The target is a putative bacterial nucleotidyltransferase. The site addressed here combines a leucine-rich patch, an arginine and a broad acidic surface interspersed with hydrophobic side chains.

Target sequence: MRQKGLEIKEQYLKVNKDTGLTDAEVNAINTVFKRHPKIGSAVLFGSRAKGNYKNGSDIDIALKGKGLLLMDILDISIDLEDLMFPYKFDIVAYDRIDEKDLIEHIDRVGIRFYKRTA

The binder is a nanobody, whose starting sequence is: EVQLLESGGGLVQPGGSLRLSCAASGRTLSPYFMAWFRQAPGKERELVSEITSRGSTYYADSVKGRFTISRDNSKNTLYLQMNSLKPEDTAVYYCNAQRRTLEGRENYWGQGTLVTVSS

The two are predicted to dock like this:
Amino acid sequence: MRQKGLEIKEQYLKVNKDTGLTDAEVNAINTVFKRHPKIGSAVLFGSRAKGNYKNGSDIDIALKGKGLLLMDILDISIDLEDLMFPYKFDIVAYDRIDEKDLIEHIDRVGIRFYKRTA
Amino acid sequence: EVQLLESGGGLVQPGGSLRLSCAASGRTLSPYFMAWFRQAPGKERELVSEITSRGSTYYADSVKGRFTISRDNSKNTLYLQMNSLKPEDTAVYYCNAQRRTLEGRENYWGQGTLVTVSS
């Protein structure tokens, strides 16, 4: 009998979706997030989460965590840009989002990309 | 669209105080994260202070304890109270408003107001 290997990979929330990011790129991004203890989790949204990205599409990430301030977003963005990816990062704190349509998009379509382990 | 207009800059002696205002028109500021940045000649623009839409504040170490950011959503205005001013505070001060919506990033800047701290 074959094991249900796809079930044990549930942390790859969109196994059948193409985000345009390699595993190496994902691992590098998550290594940055590990260095920022205010980040509890990160959700990819926008075109890469929908699967309709184009070459050069931004990497849109909503960060969930307590007390994320603009300085935290700027510091995290600097560390991400230091990865030297050919894409731009567009980082927002989830708690800074007031628009219902964006919240619903992230909640419905977003792909959990990172979660801090206890 | 949002237009931001700073005022309250000027010449002041070291140890003095100034209050900057940033009046917004076009839209209410209540959903926006607001910040003051400054830029001295020949230097990069730097974050001075921010206030979130929920009222939480942040201050750069160089101004902590001397500057106070506040907002009055009923007047659609952001403030920066600057006390104990030093020559190092000499810069053009910019008001900034940011918001992320489904349609994209909104990022608005004012034209700036000059603060000169000199004997």

All structures and outcomes here are computed predictions, untested by experiment. Residues are numbered sequentially along each chain, without an antibody numbering scheme.

At the start, the binder's framework residues Phe37 and Leu47 rest against target Leu70, while its Phe33 and Glu50 meet target Arg96. Its third binding loop, CDR3, offers Arg99, Arg100 and Arg105 to target aspartates. Each step mutates the working design, the best so far, and is judged against it.

## Step 1: Arg54Lys

Arg54Lys, in CDR2, leaves the prediction about level. The arginine only grazes target Asp95 and the lysine finds no steady partner, so there seems little to lose. Arg54 stays.

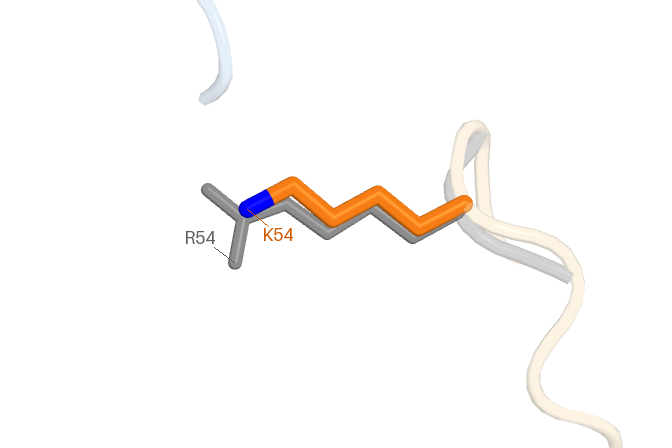
Arg54Lys, with the old binder overlaid on the new pose, the old side chain gray and the new orange; target residues, blue elsewhere, are too distant to draw. Throughout, dashed lines are the polar contacts of just the one model drawn; the text follows the consensus of the predictions, so the two can differ.

## Step 2: Tyr58Glu

Tyr58Glu, in CDR2, is predicted to stabilize the complex. Both side chains lie against target Leu69, so the contacts do not explain why a carboxylate does better than an aromatic ring. Glu58 joins the working design.

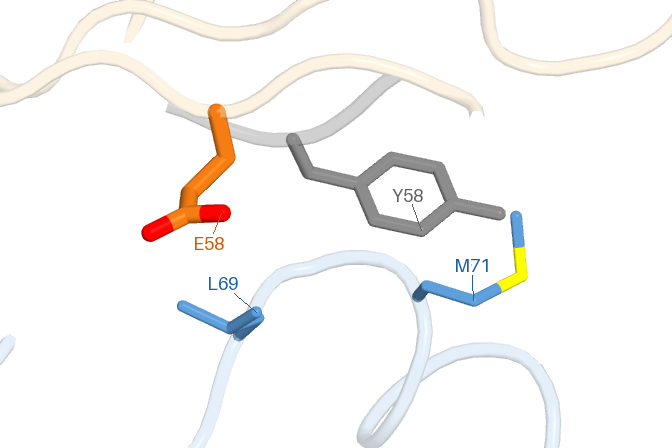
Tyr58Glu beside target Leu69 and Met71.

## Step 3: Pro31His and Phe33Trp

Together, the CDR1 mutations Pro31His and Phe33Trp make little predicted difference. Histidine hydrogen-bonds to target Asp98, which proline only brushed. The larger tryptophan keeps target Arg96 and reaches Leu69 and Leu70, and binder Thr52 also meets that arginine. Extra contacts need not improve a design, and neither mutation is kept.

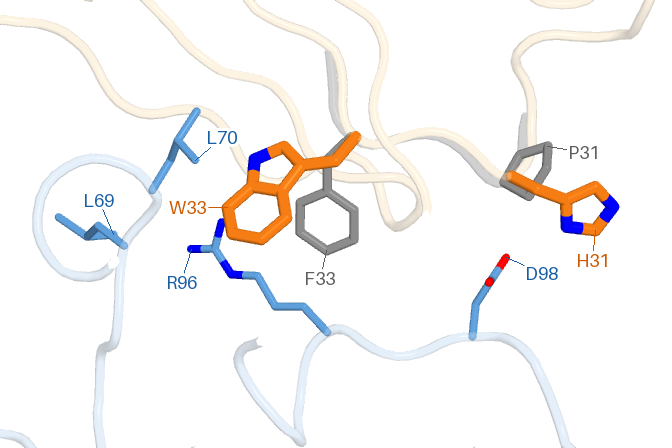
Phe33Trp and Pro31His with target Leu69, Leu70, Arg96 and Asp98.

## Step 4: Arg54Lys

Arg54Lys, now alongside Glu58, again comes out even in the prediction. Losing the glancing contact with target Asp95 appears harmless, and the working design is unchanged.

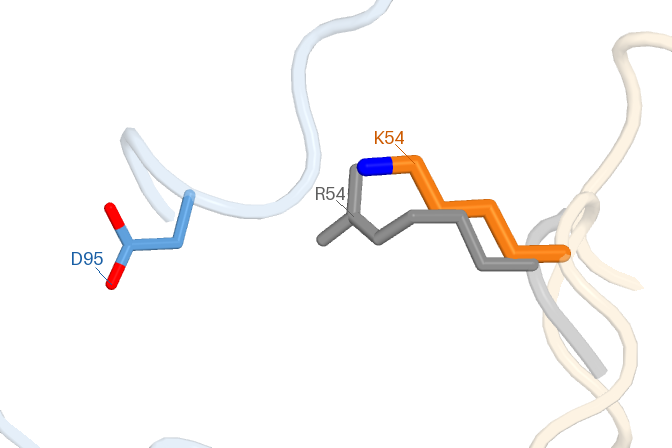
Arg54Lys near target Asp95.

## Step 5: Arg100Ser and Thr101Gln

Arg100Ser with Thr101Gln, in CDR3, gives a far poorer predicted binder. Arg100 lay against target Phe45, Val92 and Leu102 and formed salt bridges to Asp60 and Asp90, while binder Thr101 touched target Glu99. The mutant cannot be placed reliably and is dropped. Serine has neither arginine's reach nor its charge, a likely cause, though the glutamine may contribute.

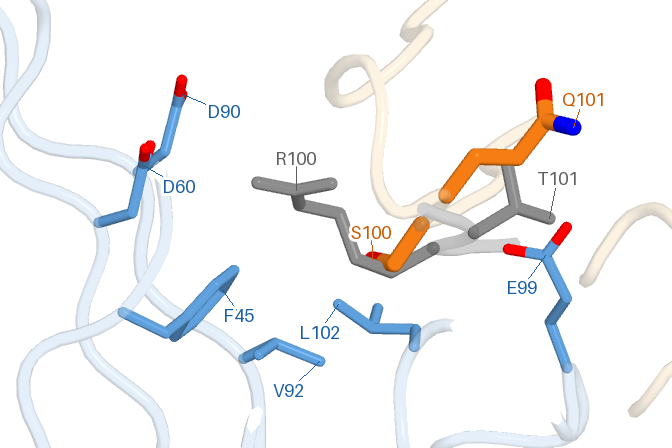
Arg100Ser and Thr101Gln with target Phe45, Asp60, Asp90, Val92, Glu99 and Leu102.

## Step 6: Pro31Ser

Pro31Ser has no clear effect on predicted stability. Target Asp98 loses its faint contact with the proline and its salt bridge to binder Arg99, but pairs with binder Ser53 and Arg54 instead. These exchanges may cancel out. Pro31 remains.

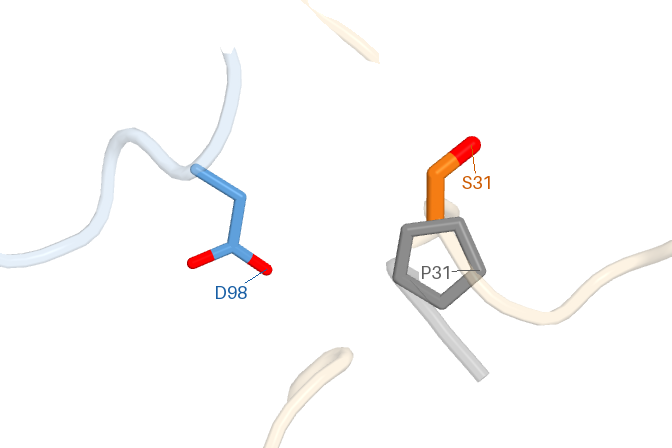
Pro31Ser near target Asp98.

## Step 7: Pro31Leu and Arg100Thr

Pro31Leu plus Arg100Thr comes out far behind in the prediction. No trustworthy binding arrangement emerges, and both are discarded. Proline hardly touched the target, whereas arginine spanned hydrophobic and acidic partners that a short, neutral threonine is unlikely to satisfy. Two large setbacks now share the loss of Arg100, although neither isolates it.

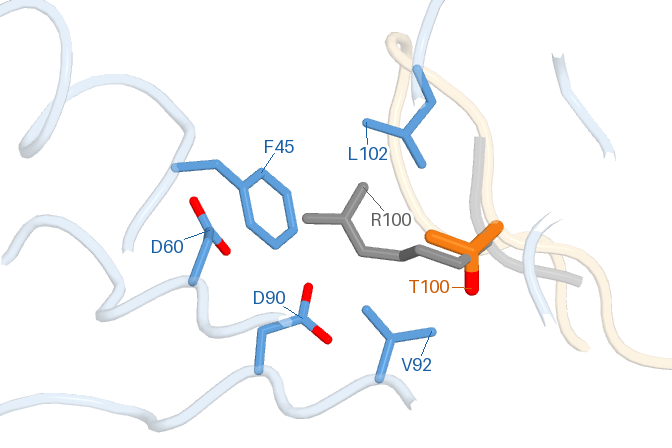
Arg100Thr with target Phe45, Asp60, Asp90, Val92 and Leu102.

## Step 8: Phe33Tyr and Leu102Gly

Phe33Tyr and Leu102Gly are together predicted to destabilize the complex severely. The binder's placement becomes uncertain, and the pair is set aside. Its Phe33 had leaned on target Arg96. Its Leu102, in CDR3, had nestled against target Asp101, Leu102 and His105, with a backbone hydrogen bond to target Glu99. Glycine removes that side chain and may loosen the loop, but the tyrosine's share is unknown.

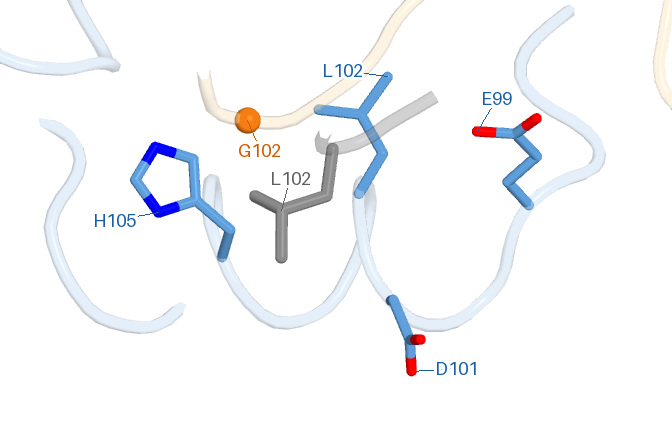
Binder Leu102Gly with target Glu99, Asp101, Leu102 and His105.

## Step 9: Phe33Tyr and Thr101Val

Combining Phe33Tyr with Thr101Val yields a poorer predicted binder. Tyrosine stays against target Arg96 and adds a hydrogen bond to its backbone, while valine touches target Glu99 as threonine did. The contacts show no obvious loss, and either mutation could be responsible. Neither is carried forward.

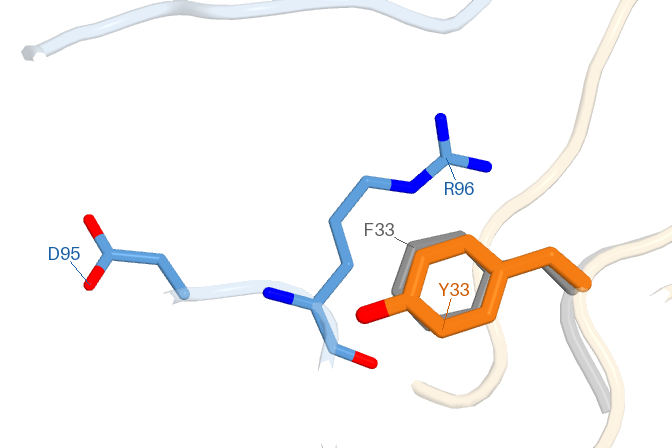
Phe33Tyr beside target Asp95 and Arg96.

## Step 10: Arg99Lys and Arg105Asn

With Arg99Lys and Arg105Asn in CDR3, the design falls behind in the prediction. Lys99 loses the salt bridge to target Asp98, which binder Ser53 and Arg54 engage instead. The short, neutral Asn105 gives up a salt bridge to target Asp90 and a hydrogen bond to the backbone of target Ile91. A similar exchange at Asp98 was tolerated in step 6, so suspicion falls on position 105, without proof. Both arginines stay.

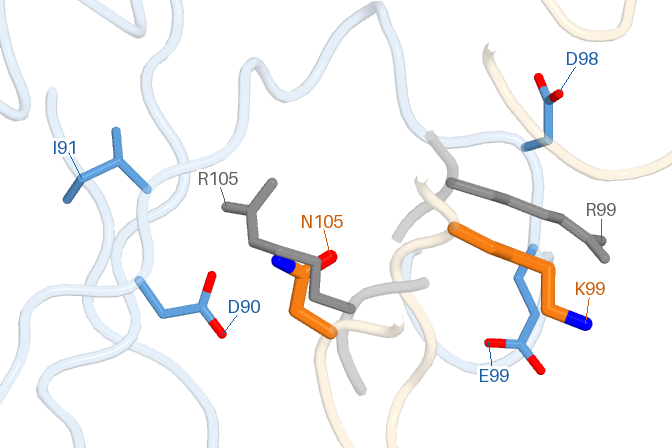
Arg105Asn and Arg99Lys with target Asp90, Ile91, Asp98 and Glu99.

## Step 11: Glu50Tyr

Glu50Tyr, in CDR2, is a comparable predicted binder. Glutamate formed a salt bridge with target Arg96 and both touched target Leu70 and hydrogen-bonded to its backbone. Tyrosine lies against target Leu70 and Leu74, with the binder in a different pose. Hydrophobic packing may offset the lost polar bonds, but Glu50 is retained.

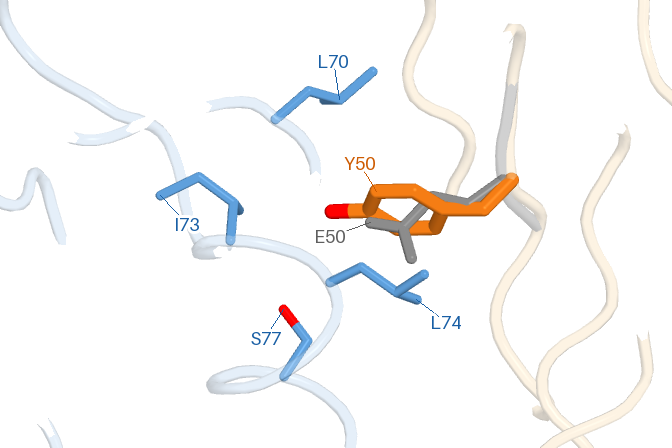
Glu50Tyr, with the old binder overlaid on the new pose, near target Leu70, Ile73, Leu74 and Ser77.

## Step 12: Arg54Lys and Asn107Asp

Arg54Lys paired with Asn107Asp comes out ahead in the prediction. Lys54 again loses the light touch on target Asp95, and position 107, in CDR3, has no steady target partner before or after. Since Arg54Lys alone was neutral, the gain probably depends on Asp107, though the contacts do not explain it. Both enter the working design.

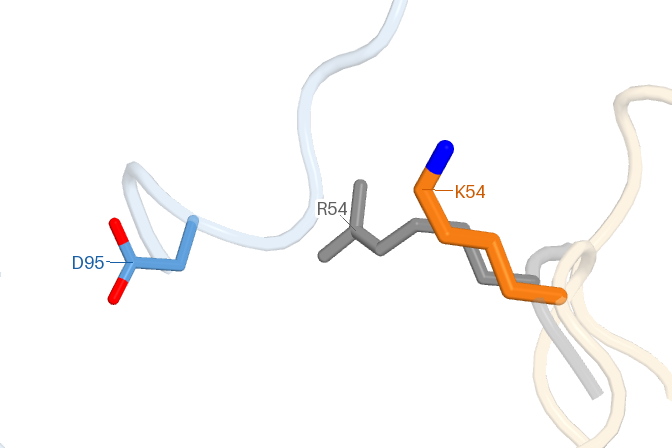
Arg54Lys near target Asp95.

## Step 13: Pro31Ser

On this updated background, Pro31Ser is predicted to destabilize the complex. Serine, like proline, only skims target Asp98, and binder Arg100 gains packing against target Asp90. Binder Arg99 loses its salt bridge as in step 6, but now target Asp98 gains no replacement partners, which may explain the difference. Proline is kept.

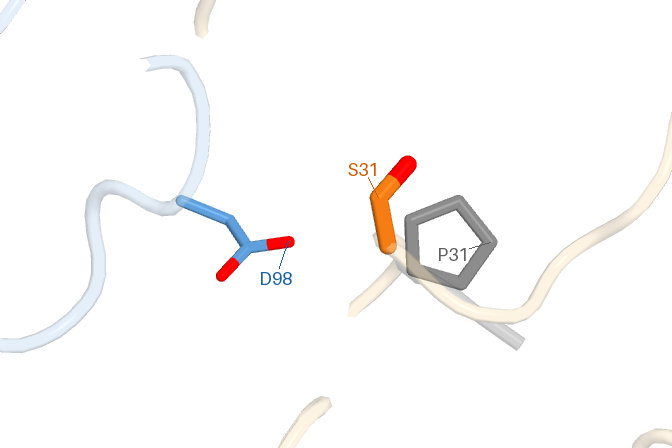
Pro31Ser beside target Asp98.

## Step 14: Gln98His

Gln98His, in CDR3, makes a better predicted binder and is adopted. Glutamine brushed target Leu70, and histidine only brushes Leu70 and Arg96, so the benefit may be indirect. Binder Glu58 now hydrogen-bonds to the backbone of target Leu70 and Met71, while binder Glu50 releases its bond to the Leu70 backbone. Binder Arg100 also gains packing against target Asp90.

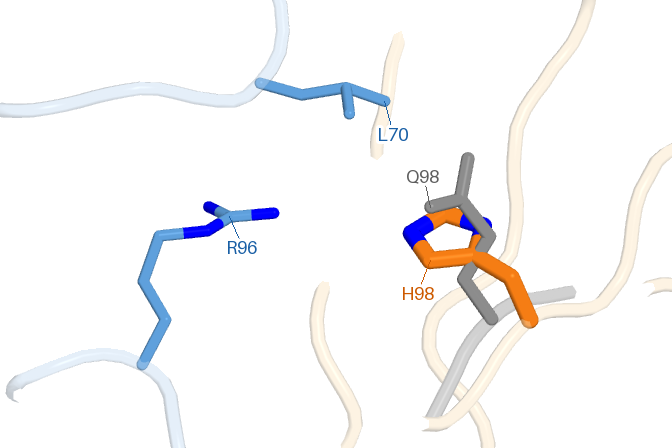
Gln98His with target Leu70 and Arg96.

## Step 15: Ser53Glu and Thr101Leu

Ser53Glu with Thr101Leu lands far behind in the prediction. In the working design, CDR2's Ser53 hydrogen-bonds to target Asp98, and glutamate instead puts a negative charge beside that aspartate. Leucine preserves threonine's contact with target Glu99. Repulsion is a plausible cause, though the leucine cannot be cleared, and both are dropped.

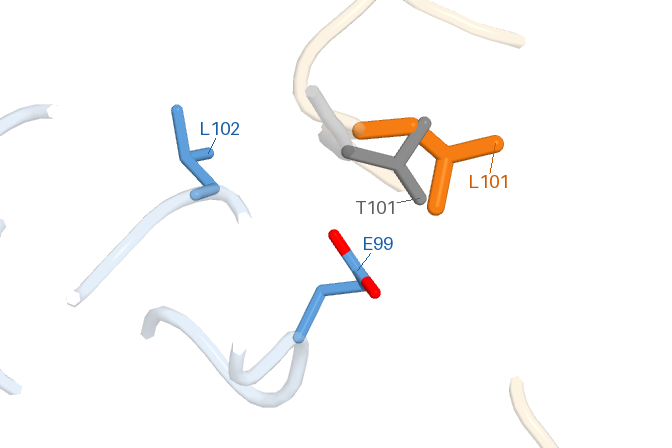
Thr101Leu near target Glu99 and Leu102.

## Step 16: Glu58Arg

Glu58Arg is predicted to destabilize the complex greatly. Arginine still rests on target Leu69 but loses the backbone hydrogen bonds to target Leu70 and Met71. A carboxylate can accept hydrogen bonds from backbone NH groups, whereas arginine's side chain is a donor, which probably makes it a mismatch here. Glu58 stays.

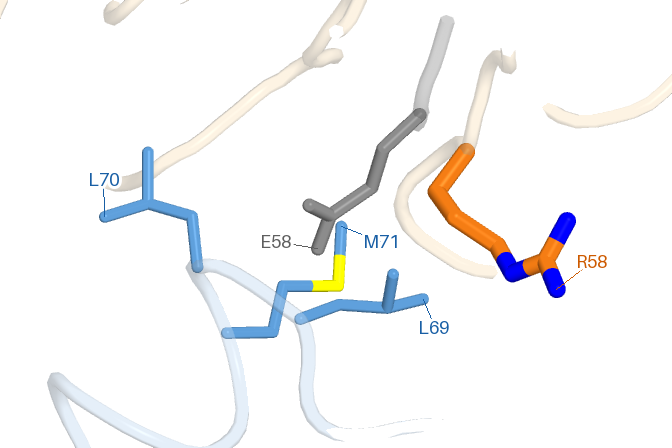
Glu58Arg with target Leu69, Leu70 and Met71.

## Step 17: Phe33Gln

Phe33Gln produces a poorer predicted binder and is not kept. Glutamine hydrogen-bonds to the backbone of target Arg96 but loses the ring's packing against that residue. Aromatic rings pair well with arginine, and the new bond apparently does not compensate.

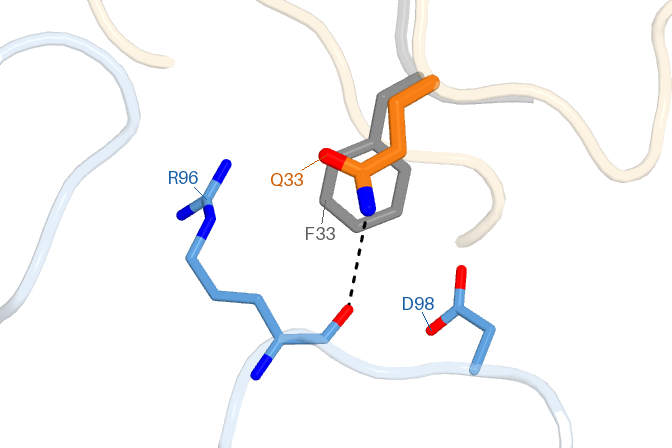
Phe33Gln near target Arg96 and Asp98.

## The final design

The best design, reached in step 14, carries Arg54Lys, Tyr58Glu, Gln98His and Asn107Asp. It comes out far ahead of the start in the prediction, with a confidently modelled interface.

Final sequence: EVQLLESGGGLVQPGGSLRLSCAASGRTLSPYFMAWFRQAPGKERELVSEITSKGSTEYADSVKGRFTISRDNSKNTLYLQMNSLKPEDTAVYYCNAHRRTLEGREDYWGQGTLVTVSS

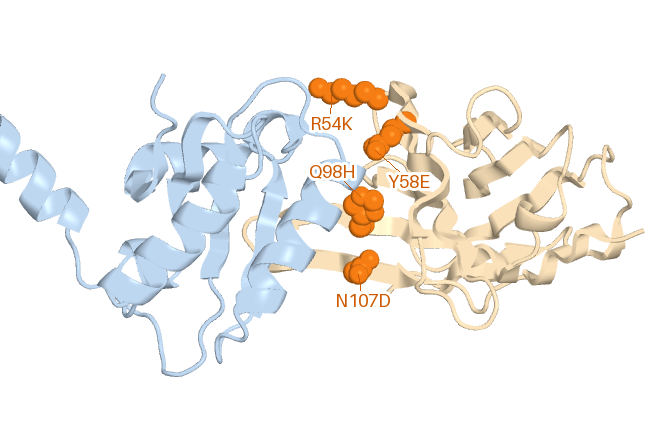
The final complex, with the target pale blue, the binder pale orange and side chains that differ from the start as orange spheres.

## What this target wants

On the acidic surface, the predictions favor long, positive CDR3 side chains: Arg100 to bridge target Asp60 and Asp90 while covering their hydrophobic neighbors, and Arg105 to engage target Asp90 and Ile91. They also favor keeping the binder's hydrophobic Leu102 against the helix bearing target His105. The mutational evidence for all three comes from paired changes.

At the leucine-rich patch, they favor an acceptor, binder Glu58, facing the backbone of target Leu70 and Met71. The binder's Phe37 and Leu47, never varied, supply hydrophobic cover. Target Arg96 is suited by phenylalanine at binder position 33 and pairs with binder Glu50, although tyrosine at 50 does about as well in another pose. Binder His98 and Asp107 are worth keeping despite little or no direct contact.

The predictions argue against shortening the CDR3 anchors, placing arginine at binder position 58, trading the ring at 33 for glutamine and, probably, putting an acid at 53 beside target Asp98.